The target was a bacterial HTH cro/C1-type domain-containing protein. Its binding site combined an extended loop with helices bearing both acidic and hydrophobic side chains.

Target sequence: MISGVFASGGATLVQKGLRSLTTTKIAPIHPGEVLMEDFIEGFGITQHKLAVAIDVPPRRINEIVHGKRGITADTAMRLSRYFGTTPGFWMNLQMRYELDRAEDMLGDTLSGIVPLTMVEVA

Starting nanobody sequence: EVQLVESGGGLVQPGGSLRLSCAASGFTISTKYMSWVRQAPGKGLEWIGRISGGGRTSYNPSLKSLVTISRDNSKNTLYLQMNSLRAEDTATYYCAREEIDLTTADIYFGIWGQGTTVTVSS

Structure prediction before any mutation:
């Protein structure tokens, strides 16, 4: 049985036990989809129950789940307390999603930026 | 107990089409993110695409026009439709269940099938 680990947000796929992989970009998952699929549905609770439990308006949870709202640090802290994750887990999901989206929107724009090199002297 | 079994591979002529199946047992595929991944001989793993628990699909941009992922929840079965096949599509095709590391937010493939081999040759 083959098992793999990879970084989210469109980063390189890395599979455990394989050392010479050619990797491809994997489409990112919005943090709200993770919240809905793996936590809310995974623990058999409702969006409303979650909203009440972490003291936020139910609309905030609904908007996050539907991909209309990102996870802020405030929300990440509340979710981490309730579900027993780290706040970093939620912030990493959000950060990876935003970077992947930015990469798609920027396209070739970044190739026009010349990196600063600290070892070169004029 | 938890198993994924791919089928539908075989020899096909260039330009042909093929539908692969992935029968799941021991869990309900509509509650999980499921992916198709392939490995050409002597090459690394290439991610093809994903279907979420809610049925949303995402694809490797370089393959997006050639493949379609679907599922039949009543049969607990995932499908990969491939069109306009070329010799470079010769590979072993795997279905996999995605897992998310609750500390790092890394996404990885925790459960794999044995694979089904597709050979595209005239």
């Amino acid at each position: 049985m083959i098992s793999g680990v990879f970084a989210s947000g469109g980063a390189t796929l890395v599979q455990k036990g394989l050392r010479s992989l050619t990797t491809t970009k994997i489409a990112p998952i919005h943090p709200g989809e993770v919240l809905m699929e793996d936590f809310i549905e995974g623990f058999g609770i409702t969006q409303h129950k979650l909203a009440v439990a972490i003291d936020v308006p139910p609309r905030r949870i609904n908007e996050i789940v539907h991909g209309k709202r990102g996870i802020t640090a405030d929300t990440a802290m509340r979710l981490s307390r309730y579900f027993g994750t780290t706040p970093g887990f939620w912030m990493n999901l959000q950060m990876r999603y935003e970077l992947d989206r930015a990469e798609d929107m920027l396209g070739d724009t970044l190739s026009g930026i010349v990196p600063l090199t600290m070892v070169e002297v004029a | 107990e938890v198993q994924l079994v791919e089928s539908g591979g075989g020899l096909v002529q260039p330009g042909g089409s093929l539908r692969l199946s992935c029968a799941a047992s021991g869990f309900t595929i509509s509650t999980k993110y499921m992916s198709w991944v392939r490995q050409a001989p002597g090459k690394g793993l290439e991610w093809i695409g994903r279907i979420s628990g809610g049925g949303r699909t995402s694809y490797n941009p370089s393959l997006k026009s050639l493949v379609t992922i679907s599922r039949d929840n009543s049969k607990n079965t995932l499908y990969l439709q491939m069109n306009s096949l070329r010799a470079e599509d010769t590979a072993t095709y795997y279905c996999a269940r995605e897992e998310i590391d609750l500390t790092t937010a890394d996404i990885y493939f925790g459960i794999w099938g044995q694979g089904t081999t597709v050979t595209v040759s005239s």

All structures and outcomes here were computed with a structural model, so they are plausible predictions that no experiment has checked. Numbering runs sequentially along each chain, without an antibody scheme, and every contact names the binder residue first, then its target partners. Each candidate was made from the best design so far, called the parent, and compared with it.

The first candidate was Tyr33Asn+Phe109Asn+Gly110Asp. In CDR1, Tyr33 had rested against the target's Ile29, Glu33 and Glu37, hydrogen-bonding to Glu33. In CDR3, Phe109 had touched Ile26, while Gly110 had no stable partner. The candidate underperformed severely in silico and could not be placed reliably on the target. Exchanging two aromatic rings for small polar groups probably removed important packing.

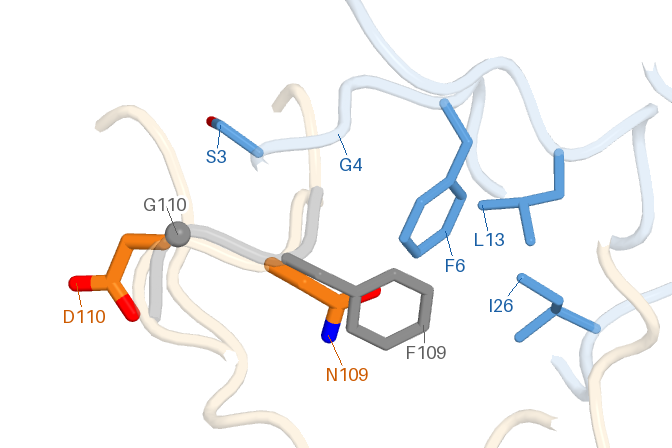
Phe109Asn+Gly110Asp is overlaid on the parent's pose near target Phe6 and Ile26, with old side chains gray, new ones orange and target residues blue. The close-ups each come from a single predicted structure, whose polar contacts are dashed; a bond that most other predictions lack is treated as absent in the text.

Arg50Tyr+Gly54Asn+Ile100Tyr altered two loops. In CDR2, Arg50 had hydrogen-bonded to the backbone of target Ala27 and lain against Ile29, and the Gly54 backbone had bonded to Glu37. In CDR3, Ile100 had contacted Val34 and Phe89. The combination was predicted to be highly damaging, and no dependable pose emerged. Tyrosine may have failed to replace arginine's bond or crowded the site of Ile100.

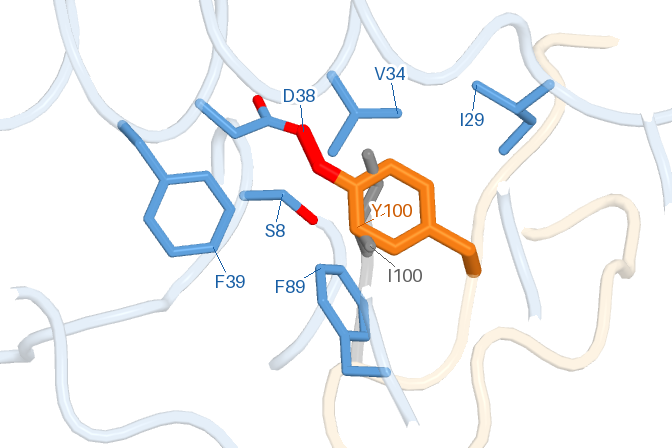
Ile100Tyr is shown with target Val34, Phe39 and Phe89.

Tyr33Thr+Thr103Met replaced the ring lying over target Ile29, Glu33 and Glu37, along with a CDR3 threonine that had only grazed Thr86 and Phe89. This candidate was inferior by the score, and its placement was uncertain. Since Thr103 had made so little contact, losing the broad tyrosine surface was the likelier cause.

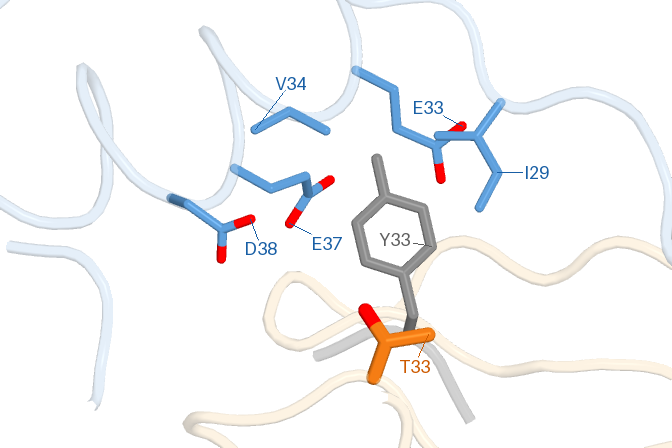
Tyr33Thr is shown with target Ile29, Glu33 and Glu37.

Next came Thr31Asn+Gly54Ser+Ile107Val. Thr31 in CDR1 had no lasting contact, Gly54 had its backbone bond to target Glu37, and Ile107 in CDR3 had leaned on Ile29. The substitutions were predicted to be tolerated, with essentially no change, and the parent was retained. In a shifted pose, Ser54 added a side-chain hydrogen bond to Glu37, the shorter Val107 lost its contact, and Asn31 remained free. A polar gain and a packing loss may have cancelled.

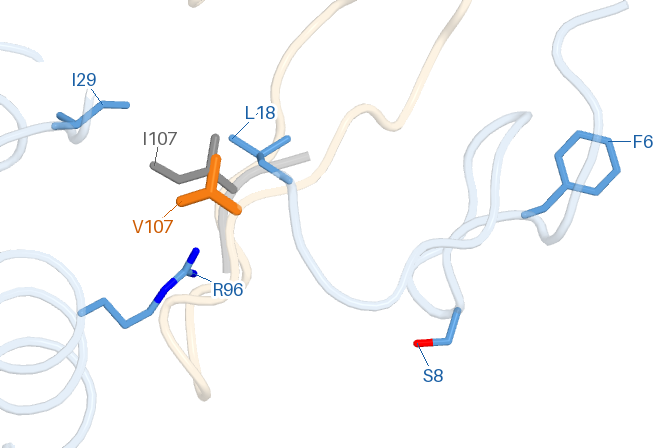
Ile107Val is shown with target Leu18 and Ile29.

In Ser58Tyr+Leu102Arg, the CDR2 serine had scarcely reached target Ala27, while the CDR3 leucine had sat against Phe89. The candidate outperformed the parent in silico, and both substitutions were carried forward. The binder moved, with Tyr58 packing against Glu33 and hydrogen-bonding to it, whereas Arg102 only brushed Phe39 and Phe89. Tyrosine can deliver a hydroxyl much farther than serine, a plausible source of the gain, although neither substitution was tested alone.

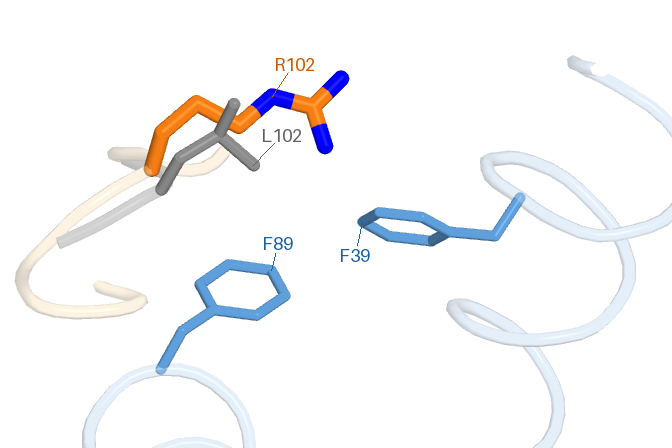
Leu102Arg is shown with target Phe39 and Phe89.

Ser52Tyr+Thr103Asp+Ala105Gly followed. Ser52 in CDR2 had hydrogen-bonded to target Glu33 and Glu37. In CDR3, Thr103 had skimmed Thr86, Gly88 and Phe89, and Ala105 had nestled against Phe89, Asn92 and Leu93. The set was predicted to be damaging. Tyr52 lay against Glu37 and bonded to Asp38, the Asp103 backbone bonded to Thr86, and framework Trp112 reached Thr12, but Gly105 made only faint contacts. Losing alanine's methyl group, and loosening the loop with glycine, may have outweighed the additions.

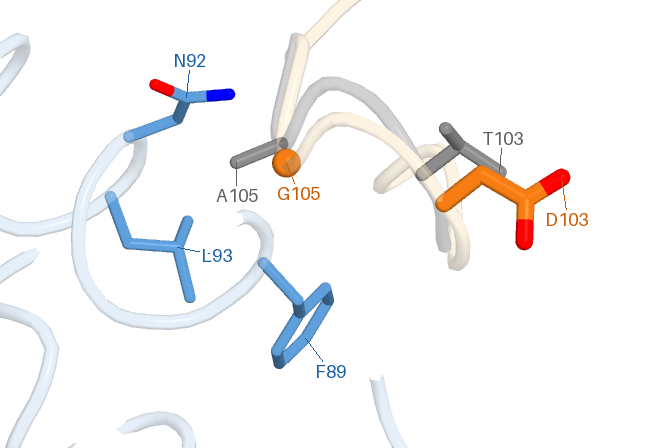
Thr103Asp+Ala105Gly is shown with target Phe89, Asn92 and Leu93.

Arg50Tyr+Gly53Asn+Tyr108Phe returned to the arginine that engaged target Ala27 and Ile29. Gly53 in CDR2 had bonded through its backbone to Glu37, and Tyr108 in CDR3 had touched Val14. By the score, the candidate was far inferior, and it had no trustworthy pose. Arg50Tyr had now appeared in two such results, suggesting that a rigid ring could not stand in for a long, flexible hydrogen-bond donor.

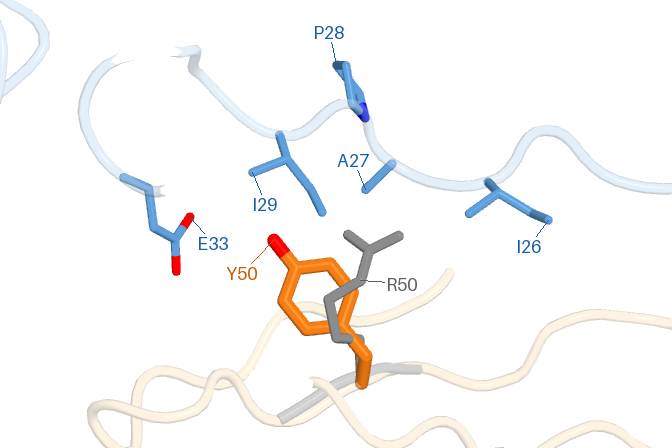
Arg50Tyr is overlaid on the parent's pose beside target Ala27, Pro28 and Ile29.

Tyr33Ile+Arg50Leu+Arg102Met introduced three hydrophobic side chains. Tyr33 and Arg50 had both contacted target Ile29, Arg50 had also bonded to Ala27, and Arg102 had lightly touched Phe39 and Phe89. The candidate underperformed by a wide margin in silico, with no reliable binding arrangement. Hydrophobicity alone seemed insufficient around the target's Ile29, where backbone and acidic groups also offered hydrogen bonds.

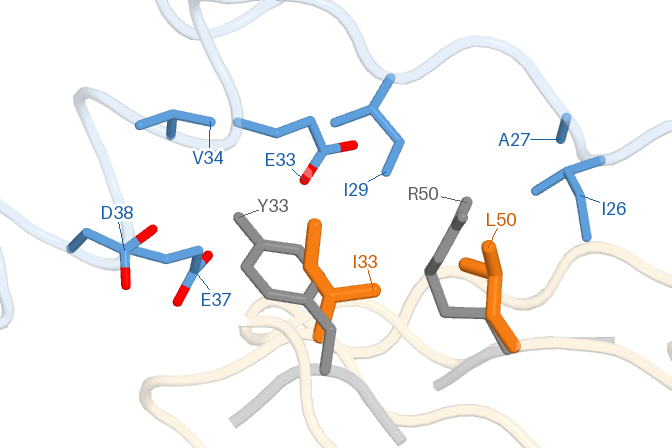
Tyr33Ile+Arg50Leu is shown with target Ala27, Ile29 and Glu33.

Ser52Phe+Gly53Asn+Gly54Ser changed three consecutive CDR2 residues. The serine had hydrogen-bonded to target Glu33 and Glu37, and both glycine backbones to Glu37. This was predicted to be advantageous, and the candidate became the parent. As the pose adjusted, Phe52 lay across Glu33 and Glu37. Asn53 and Ser54 kept the backbone bonds and added side-chain bonds to Asp38 and Glu37, respectively. Tyr33 gained packing and Arg56 a salt bridge, both with Glu37, although framework Leu45 lost a bond to Thr23. The acidic helix probably suited a ring over its side-chain carbons combined with donors for its carboxylates.

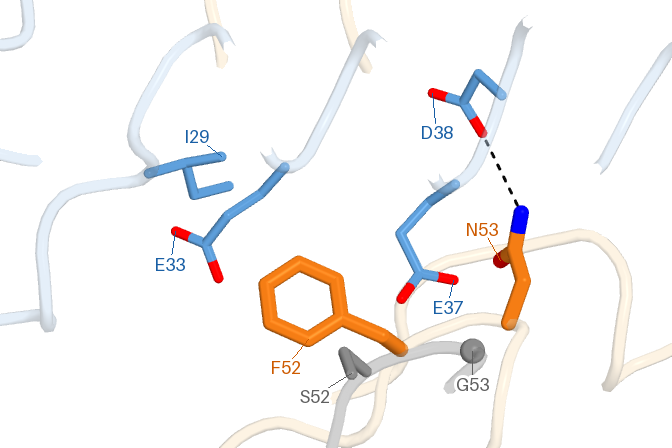
Ser52Phe+Gly53Asn is shown with target Glu33, Glu37 and Asp38.

In Ile29Phe+Thr31Ser+Arg56Tyr, the binder's two CDR1 residues had no persistent contacts, while Arg56 in CDR2 had formed salt bridges with target Glu33 and Glu37. The candidate was superior by the score, and all three substitutions were kept. Phe29 stayed unengaged, Ser31 just reached Asp38, and Tyr56 only grazed Glu37. Elsewhere, Leu45 met Thr22 and regained its bond to Thr23, and Tyr58 settled against Ala27. The substituted residues' own contacts did not explain the gain, which may have been indirect.

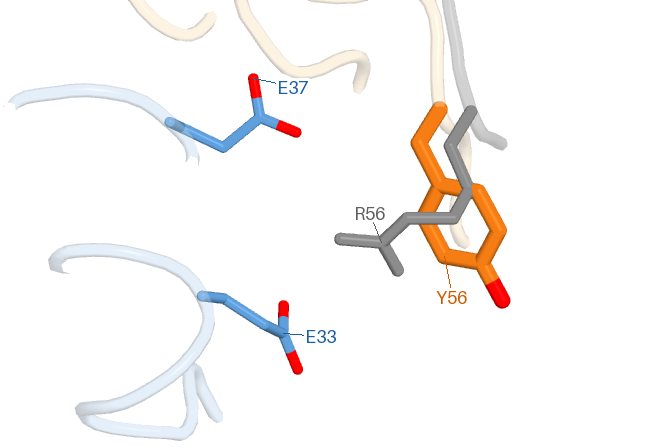
Arg56Tyr is shown with target Glu33 and Glu37.

Ser54Arg+Tyr108Asn replaced a serine bonded to target Glu37 through both backbone and side chain, and a tyrosine now in marginal contact with Gln15 and Leu18. It underperformed the parent in silico. Arg54 formed salt bridges with Glu37 and Glu41 and lay against Met36, but the binder shifted and picked up contacts near the target's N terminus. Leu45 lost its backbone bonds to Thr23, and Glu98 in CDR3 left Leu18. Attractive local chemistry may have come at the expense of the wider fit.

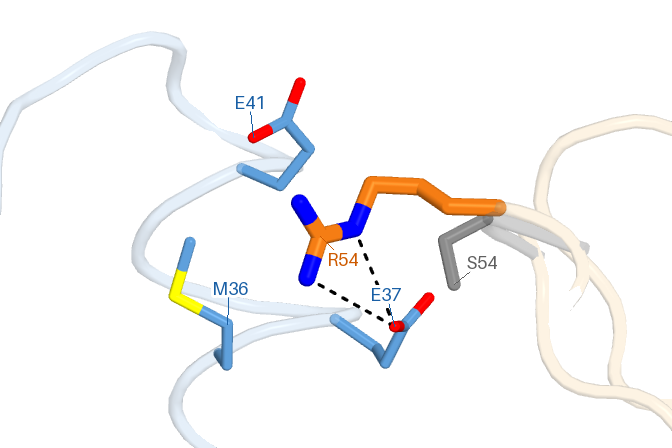
Ser54Arg is shown with target Met36, Glu37 and Glu41.

Arg50Val+Asp106Trp exchanged two charged residues. Arg50 had held the target's Ala27 backbone and touched Ile29, and Asp106 in CDR3 had formed a salt bridge with Arg96. The pair was predicted to be severely damaging and left the pose unresolved. Neither replacement could reproduce the original polar interaction, so either or both could have been responsible.

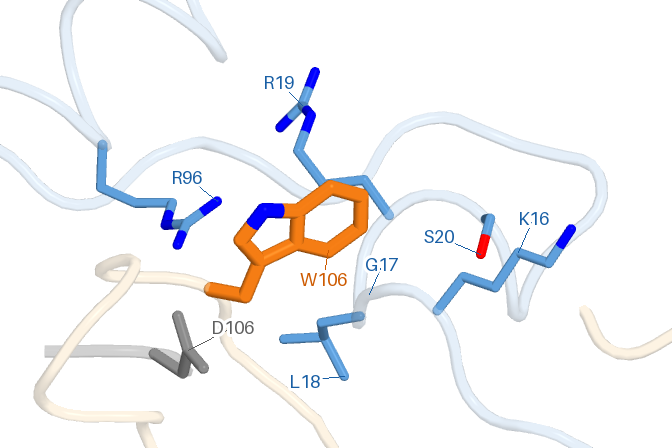
Asp106Trp is overlaid on the parent's pose near target Leu18 and Arg96.

Tyr58Asn+Asp101Ile changed a tyrosine that had packed against target Ala27 and Glu33, hydrogen-bonding to the latter, and a CDR3 aspartate at the edge of Phe89. The result was inferior by the score. Asn58 barely reached the tyrosine's partners, and Ile101 only brushed Phe6. The pose moved, costing Leu45 contacts with Thr22 and Thr23, and Glu98 its contact with Leu18. Asparagine was probably too short to do the tyrosine's job.

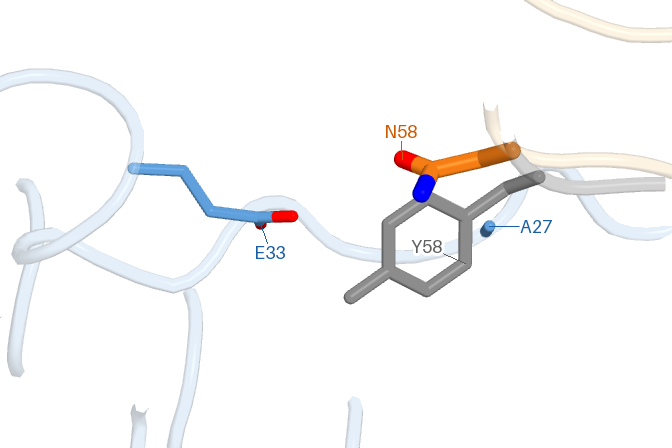
Tyr58Asn is shown with target Ala27 and Glu33.

Asp101Thr+Arg102Lys+Phe109Lys lay wholly within CDR3. Asp101 and Arg102 had made glancing contacts around target Phe89, while Phe109 by now sat among Leu18, Leu21 and Ile26. The candidate greatly underperformed in silico and yielded no credible pose. The likeliest reason was Lys109, since burying a charge among aliphatic side chains is costly.

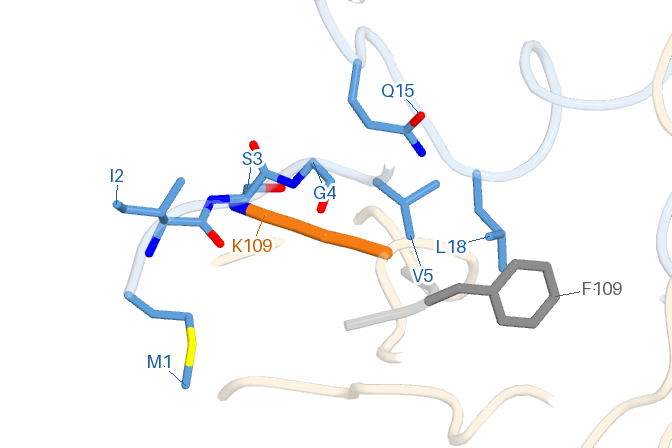
Phe109Lys is overlaid on the parent's pose near target Val5, Gln15 and Leu18.

Phe52Ser+Asn53Gly restored two starting residues. Phe52 had covered target Ile29, Glu33 and Glu37, and Asn53 had bonded to Glu37 and Asp38. The reversion was predicted to be strongly damaging. In an altered pose, Ser52 bonded to Glu37 and Gly53 hardly touched it. Tyr33 traded Asp38 for a bond to Glu33, and Glu98 lost Leu18. Because Ser54 remained, the result suggested that it could not sustain the fit without one or both of its neighbors.

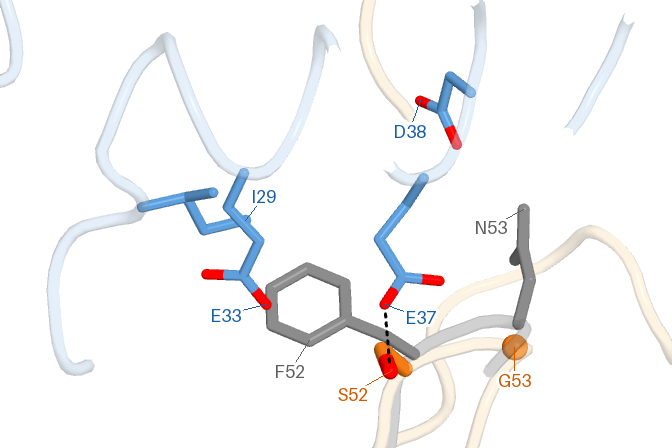
Phe52Ser+Asn53Gly is shown with target Ile29, Glu33, Glu37 and Asp38.

Phe52Thr+Asn53Gly+Tyr58Ser changed the same two residues on the acidic helix, plus the tyrosine contacting target Ala27 and Glu33. It was far inferior to the parent by the score. Thr52 touched and hydrogen-bonded to Glu37, but Gly53 and Ser58 made only slight contact. The binder repositioned, gaining packing through Tyr56, Tyr94 and Ile100 while Leu45 released Thr22 and Thr23. Small hydroxyl side chains apparently could not replace the surface of the rings.

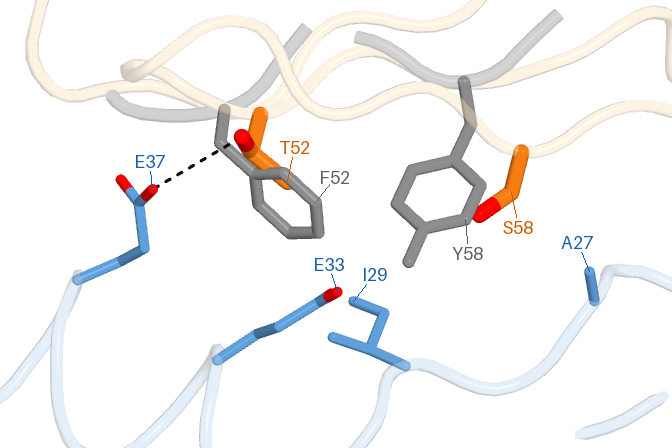
Phe52Thr+Tyr58Ser is shown with target Ala27, Ile29, Glu33 and Glu37.

The best design therefore carried Ile29Phe+Thr31Ser+Ser52Phe+Gly53Asn+Gly54Ser+Arg56Tyr+Ser58Tyr+Leu102Arg. It far outperformed the starting nanobody in silico, and its interface was predicted with confidence.

Final sequence: EVQLVESGGGLVQPGGSLRLSCAASGFTFSSKYMSWVRQAPGKGLEWIGRIFNSGYTYYNPSLKSLVTISRDNSKNTLYLQMNSLRAEDTATYYCAREEIDRTTADIYFGIWGQGTTVTVSS

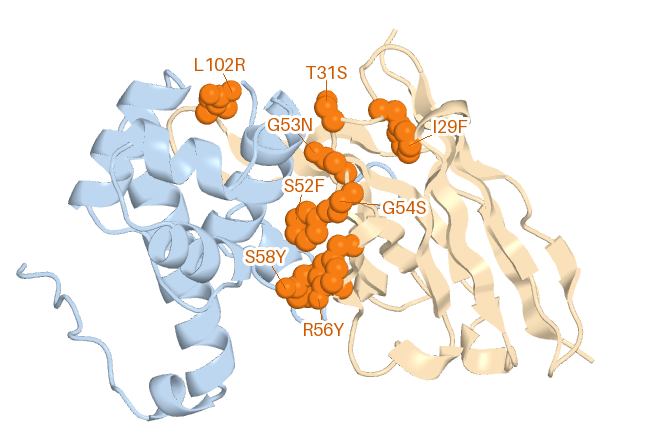
The final complex is shown with the target pale blue, the binder pale orange and side chains that differ from the start as orange spheres.

Against the target's acidic helix, at Glu33, Glu37 and Asp38, the predictions favored aromatic rings at binder positions 33, 52 and 58, supported by the small neutral hydrogen-bonding residues Asn53 and Ser54. Along the target's extended loop, they favored keeping Arg50 bonded to the Ala27 backbone, with framework Leu45, Glu46 and Trp47 lying alongside. In CDR3, the preferred design retained hydrophobic Ile100, Ala105 and Phe109 against largely nonpolar target surfaces, and acidic Asp106 opposite Arg96.

Because substitutions always came in groups, these individual roles remained inferences. The most consistent warnings were against replacing the binder's Arg50 or Tyr33, making position 109 polar, and shrinking the rings at 52 and 58. Charge matching alone was a poor guide, since the favored design had no arginine at 54 or 56, although each could form salt bridges. Overall, the predictions favored aromatic packing and hydrogen bonds on the helix that left the framework seated against the target's loop.